# Recognition of a bacterial SnoaL-like protein by a minibinder

The target was a bacterial SnoaL-like domain-containing protein.

Target sequence: MNKLHPNREILRAVYKDLTRIAEFADADIVLHKADQGAGGGLSIAIGKDAVLSHEISLLRSTGQTLYMDIHDIVANDNFGSVLGDMRASCEGRKIIMPFCGLWRFRDGRIVEHWENVYDVRALGDFLSGKQPTVNQWRYA

Starting binder sequence: MSEEKIKQNLEINKQIFERFEKFKKYKEGIFGNKESLEKFVEELKPMIEEDVDELQKAEKKKKK

In silico complex, binder last:
Amino acid sequence: MNKLHPNREILRAVYKDLTRIAEFADADIVLHKADQGAGGGLSIAIGKDAVLSHEISLLRSTGQTLYMDIHDIVANDNFGSVLGDMRASCEGRKIIMPFCGLWRFRDGRIVEHWENVYDVRALGDFLSGKQPTVNQWRYA
Amino acid sequence: MSEEKIKQNLEINKQIFERFEKFKKYKEGIFGNKESLEKFVEELKPMIEEDVDELQKAEKKKKK
Repeated sequence: MNKLHPNREILRAVYKDLTRIAEFADADIVLHKADQGAGGGLSIAIGKDAVLSHEISLLRSTGQTLYMDIHDIVANDNFGSVLGDMRASCEGRKIIMPFCGLWRFRDGRIVEHWENVYDVRALGDFLSGKQPTVNQWRYA
Repeated sequence: MSEEKIKQNLEINKQIFERFEKFKKYKEGIFGNKESLEKFVEELKPMIEEDVDELQKAEKKKKK
């Protein structure tokens, strides 16, 4: 039954604590960043260390208030998709933004992850310490 | 891989593909990462096509 698929439970665990991605990652994992490198860095992170550092940086940038409010998870042996709201409230700034995480698996390990958010610019503003002009969206 | 397993994997992959095709049609590119969507589809679509082909071959074998 797909509701009990091990890869679905991996995704549930990772969205509960993003640093756990390193526990399930393949050594050559590739992460495609939501901001596509618009902040001047690389658009991807390669390898467990770079991916873990990326997740730690995201948690740090949100003052450890980041909460991935999951609405739906589907996964099979090879792929997964997670829909939800990214929620954070840090230093008087607030954001609630729909996201869709895309995941590729091989033999129960994460080999590739694509971050997607509804408004990349608003996310960038929030992460850089600005209050986005629009900070709440409804995800259909 | 068993035929039932292939069918289960295919059904989920079709749902994922349809979800992204729906979002890709929004003019603002709802997720803001068109390149990411294209790369994901490039990984997903060949697996869907392969599974369909495998199921068609299995169905033809049963007819013989």

Nothing was tested at the bench; every structure and every effect on binding was a model's prediction.

## The two helices and their connecting loop

The first candidate made three changes to the binder: I30→W, K39→Q and M47→W. Loop residue I30 had rested on target Y118. In helix 2, K39 had grazed target H32 and W114, and M47 had covered target N78 and F79. By the model, the candidate was far more likely to bind, and it became the parent. All three positions kept their partners. The larger tryptophans may have buried more surface, though no change was tested alone.

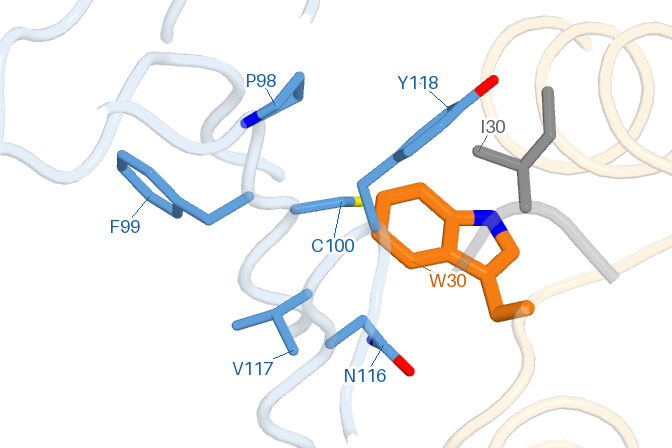
I30→W near target P98, C100 and Y118, with the old side chain gray, the new one orange and target residues blue. Each close-up shows one of several predicted models, with close polar atoms joined by dashes; only those that persist from model to model count as bonds in the text.

Next came I16→S, K22→M and N33→L. In helix 1, I16 had lain across target V74, F79, G80 and S81, while K22 had no lasting partner. Loop residue N33 had hydrogen-bonded to the backbone of target K33. The set was predicted to be strongly deleterious. No reliable complex emerged, perhaps because serine left a hydrophobic patch uncovered.

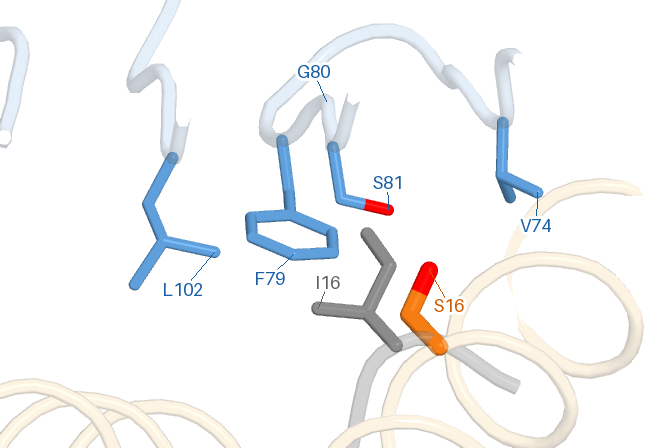
I16→S beside target V74, F79, G80 and S81.

I12→L, F23→V and E43→K altered contacts with target V74, A75 and N76 (from I12), L83 and C100 (from F23), and R104 (a salt bridge from E43). Binding became much less likely in the model, which could not place the binder with confidence. Lysine may have repelled target R104, and either hydrophobic change could have loosened the fit.

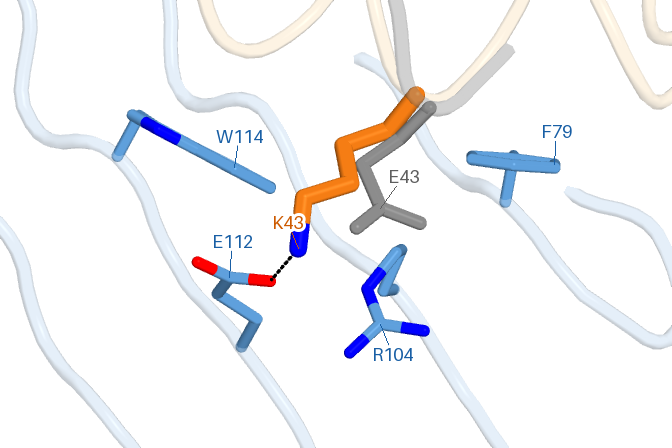
E43→K near target R104 and E112.

N9→L was paired with L44→Q. N9 had hydrogen-bonded to the target loop at N76 and D77, and L44 had touched target F79. The predicted effect was severely deleterious, with no dependable pose. Leucine cannot make side-chain hydrogen bonds and glutamine is a polar neighbor for a phenyl ring, so both were plausible mismatches.

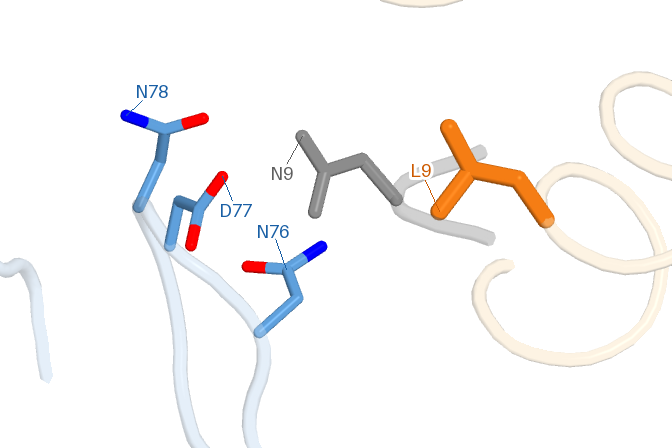
N9→L, overlaid on the parent's pose, beside target N76, D77 and N78.

Another candidate combined I12→T, I16→Y and F40→H. Both isoleucines had met target V74, while F40, in helix 2, had sat against target F79, L102 and W114. The model judged it far less likely to bind and left its position uncertain. Added polarity probably suited this hydrophobic surface poorly, and tyrosine may have crowded it.

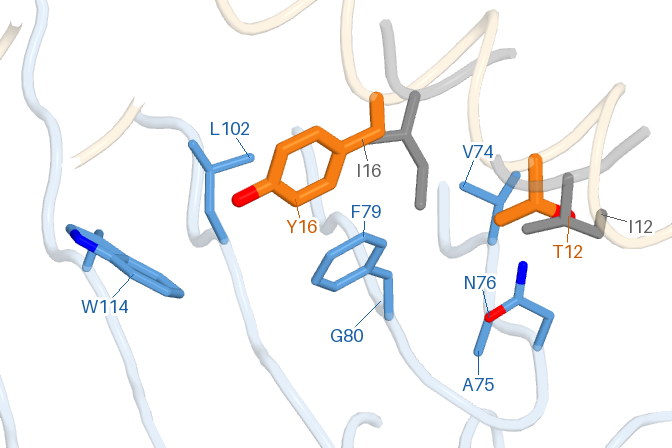
I16→Y and I12→T near target V74, N76 and F79.

G32→N and L44→V replaced a loop glycine that had brushed target V120 and the leucine on target F79. Together they were predicted to be highly deleterious. No convincing pose resulted. The loop may have needed glycine's backbone freedom, or the shorter valine, a poorer helix former, may have weakened the packing.

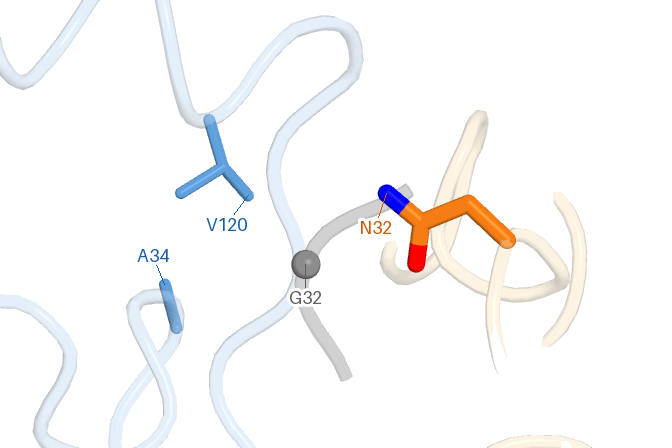
G32→N, overlaid on the parent's pose, near target A34 and V120.

## The target's N76 loop and the surface around F79

N9→D and I12→A changed the binder's hydrogen-bonding partner for target D77 and its cover over target V74, A75 and N76. This candidate was much less likely to bind, by the model. D9 kept the backbone bond to target N76 but lost the bonds to D77, and A12 reached only N76. Repulsion between the two aspartates and reduced packing probably both contributed.

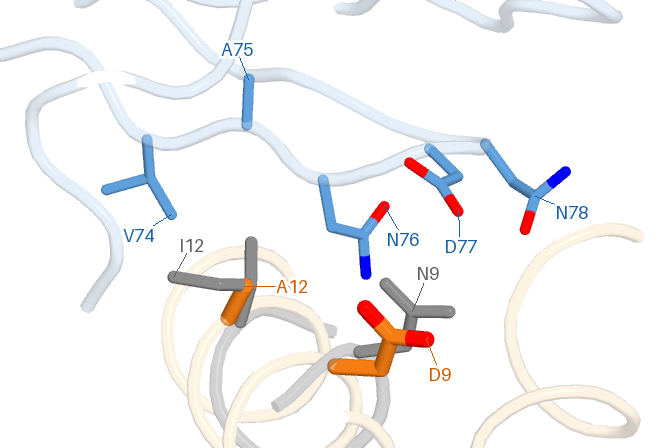
N9→D and I12→A along target V74 to N78.

K22→L and L44→M involved a lysine without a steady partner and, again, the leucine on target F79. The pair was predicted to be strongly deleterious. L22 still made no lasting contact and M44 still met target F79, so the contacts did not explain the result.

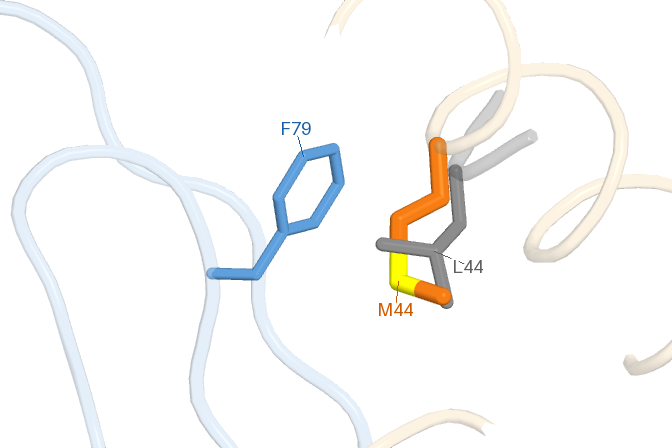
L44→M beside target F79.

N13→Q, L37→V and F40→Y followed. N13 had hydrogen-bonded to target N76, L37 had leaned on target N116, and F40 had contacted target F79, L102 and W114. The modelled likelihood of binding fell steeply. Q13 traded its hydrogen bond for contact with target F79, V37 scarcely reached N116, and Y40 kept the same neighbors. The lost bond and looser packing were possible causes.

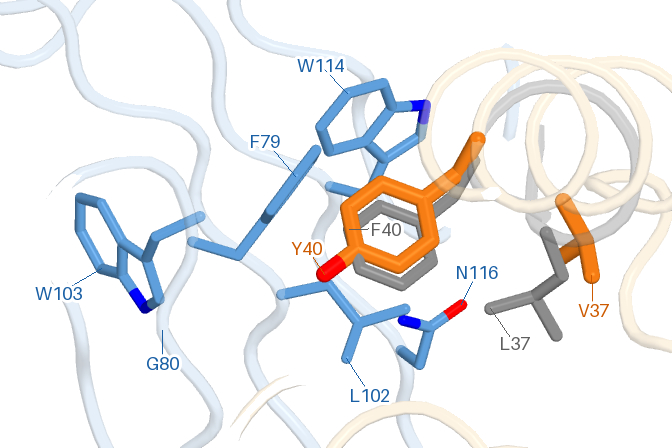
F40→Y and L37→V near target F79, L102, W114 and N116.

N13→L, I16→S and K27→V replaced the amide bonded to target N76, the isoleucine over target V74 and F79, and a loop lysine with no regular contact. The model found binding far less likely and gave no trustworthy pose. As with the earlier I16→S candidate, lost hydrophobic cover was a suspect, here alongside a lost hydrogen-bonding group.

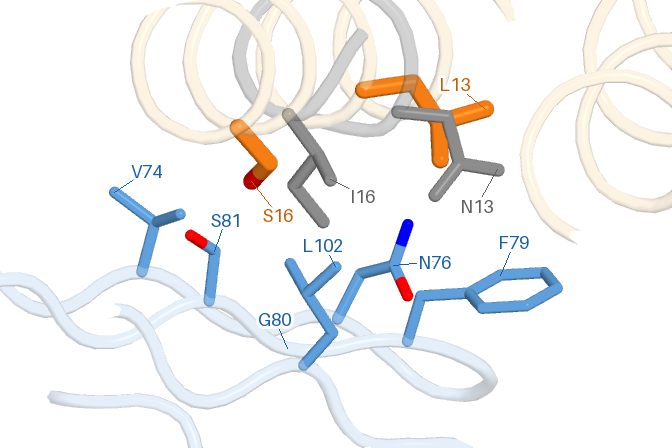
I16→S and N13→L, overlaid on the parent's pose, near target V74, N76 and F79.

F31→M and F40→I exchanged two aromatic rings, one skimming target Y118 and the other set among target F79, L102 and W114. The changes were predicted to be very deleterious. M31 only grazed target D119, and I40 no longer reached F79. Position 40 may have needed a broad ring; new contacts from binder F20 and S36 did not compensate.

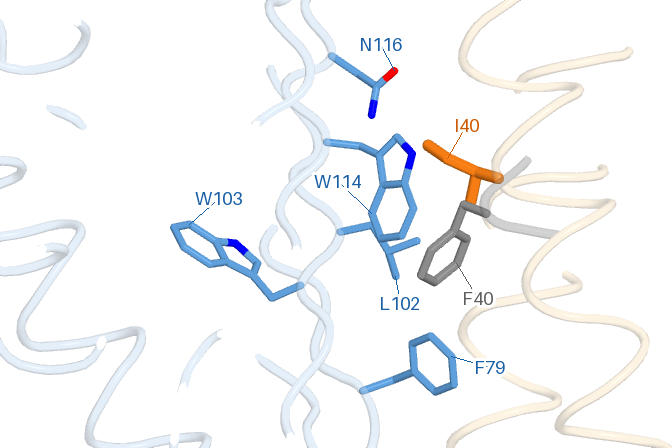
F40→I near target F79, L102 and W114.

## Helix 1 across the target's strands

I16→L and M23's introduction by F23→M both fell in helix 1, where I16 had spanned target V74, F79, G80 and S81, and F23 had touched target L83 and C100. This candidate was more likely to bind, by the model, and became the parent. L16 retained target V74 and F79, M23 retained L83, and binder F20 gained target S81 and C100. The reshaped side chains may have let F20 settle onto the sheet, though their separate effects were unknown.

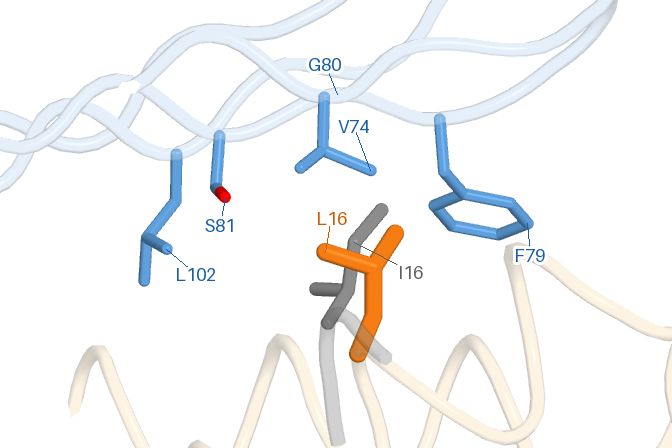
I16→L beside target V74, F79 and S81.

I12→A, W47→E and K62→L were made on this parent. I12 had contacted target N2, V74 and N76, W47 had covered target N78 and F79, and K62 had no steady partner. The prediction was strongly deleterious. The binder shifted, A12 kept only target N76, and E47 touched target F79 while forming a salt bridge with R104. That ion pair apparently could not repay the lost packing.

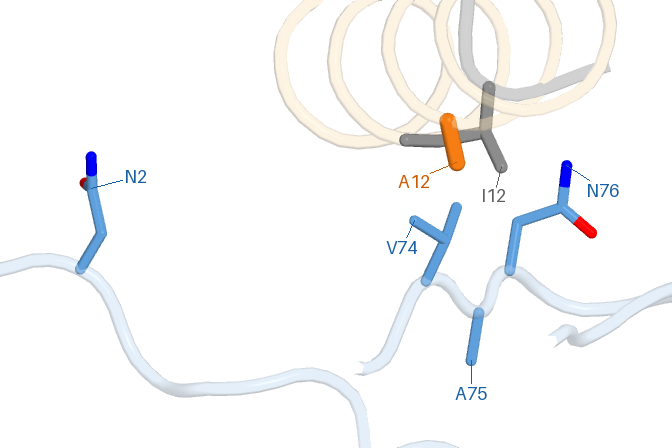
I12→A near target N2, V74 and N76.

The next candidate carried L16→V, R19→Y and L44→V. Both leucines had met target F79, while R19 had formed a salt bridge with target D72, hydrogen-bonded to S81 and lain against L83. By the model, binding was far less likely, and the pose was unresolved. Two short, β-branched valines may have weakened both the helices and their packing.

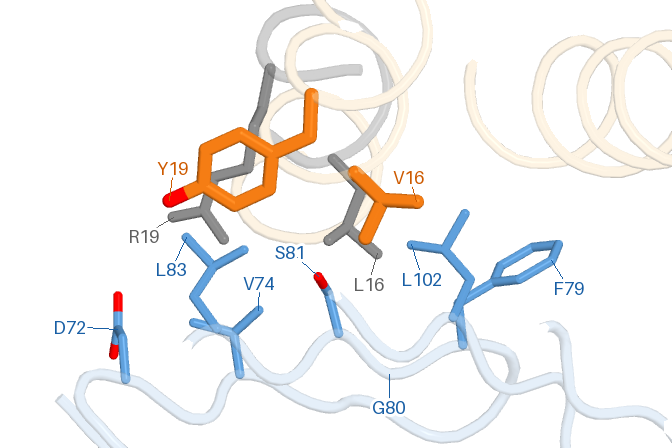
R19→Y and L16→V near target D72, V74, F79 and L83.

## The flanks at target D72 and C100

R19→Y, F31→L and W47→E altered the arginine paired with target D72, the loop ring now resting on target F99 and C100, and the tryptophan over target N78 and F79. The combination was predicted to be severely deleterious. Y19 kept only target L83, L31 disengaged, and E47 again gave up target N78 and paired with R104. Any of these losses could have mattered.

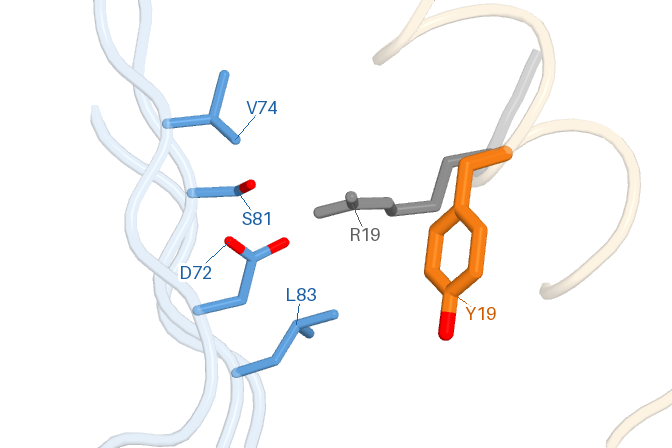
R19→Y beside target D72, S81 and L83.

Q15→K, L16→V and L44→V changed residues lying on target V74, on both V74 and F79, and on F79, respectively. The model rated this candidate much less likely to bind and found no reliable placement. Shortened leucines were again a plausible cause, although the added charge could not be excluded.

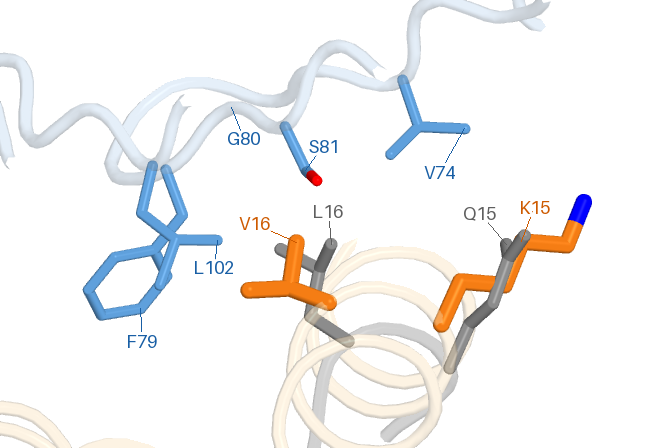
L16→V and Q15→K near target V74 and F79.

R19→I, F40→Y and W47→N replaced the partner of target D72 and two aromatic neighbors of target F79. A large deleterious effect was predicted. Y40 added a hydrogen bond to the backbone of target G80, but I19 lost its contacts, N47 kept only target F79, and binder L16 came away from target V74 and F79. The lost contacts probably outweighed the new bond.

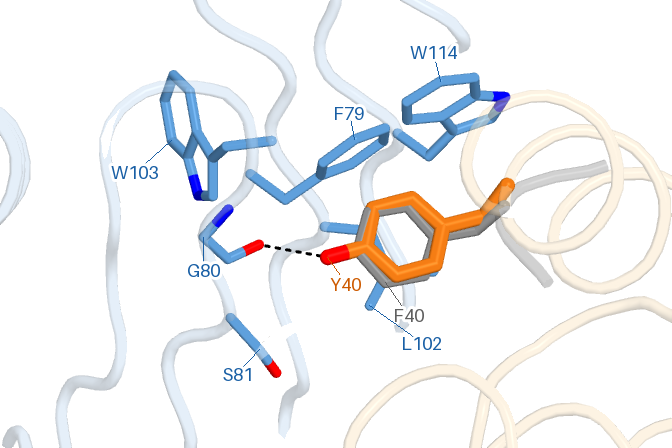
F40→Y near target F79, G80, L102 and W114.

R19→Y and F31→L were then tried as a pair, changing the residues that had engaged target D72, S81 and L83, and target F99 and C100. They were predicted to be roughly neutral, and the parent was retained. Y19 touched only target L83 and L31 had no stable partner, but binder W30 gained target F99, C100 and N116, perhaps compensating. The earlier candidate with this pair differed only by W47→E, which singled out that change as deleterious in this background.

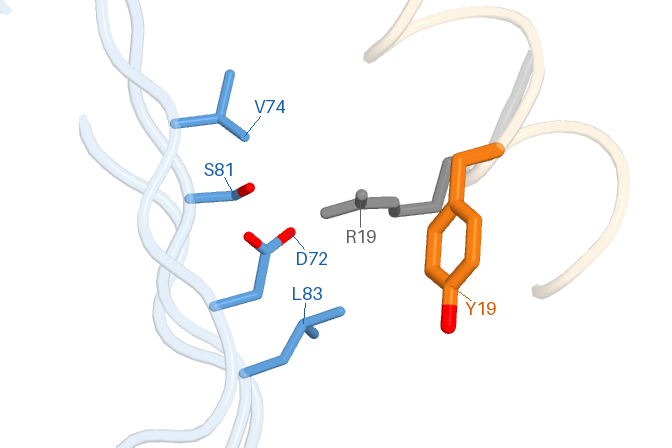
R19→Y with target D72, V74, S81 and L83.

## The interface as a whole

The best design carried I16→L, F23→M, I30→W, K39→Q and M47→W. Its interface was confidently predicted, and by the model it was far more likely to bind than the starting design.

Final binder sequence: MSEEKIKQNLEINKQLFERFEKMKKYKEGWFGNKESLEQFVEELKPWIEEDVDELQKAEKKKKK

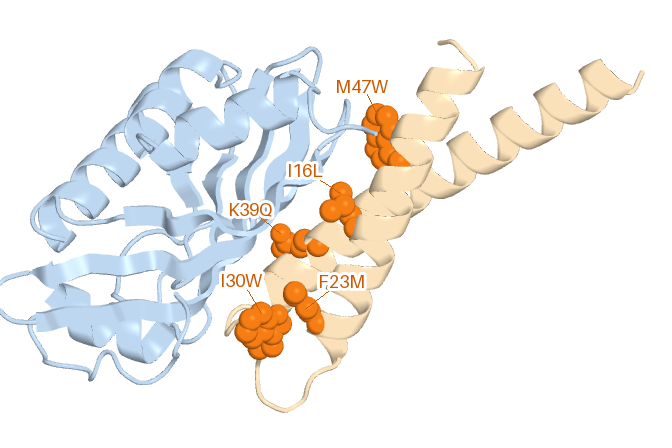
The final complex, with the target pale blue, the binder pale orange and side chains that differ from the start as orange spheres.

The predictions favored broad hydrophobic cover of the target's sheet around V74, F79, L83, L102 and W114. On the binder, this meant sizeable aliphatic residues at 12, 16 and 44, methionine at 23, and aromatic rings at 20, 40 and 47, with the clearest evidence for W47. At the edges, the preferred designs kept the neutral amides N9 and N13 against the target's N76–D77 loop, with W30 on target Y118 and G32 bonded to the backbone of target V117. Binder R19 and F31 were replaceable together.

The predictions disfavored candidates with small or polar residues at binder positions 12 and 16, acids at 9 or 47, lysine at 43 facing target R104, or any tested replacement of F40 or L44. Apart from W47→E, these warnings rested on combined changes rather than isolated ones.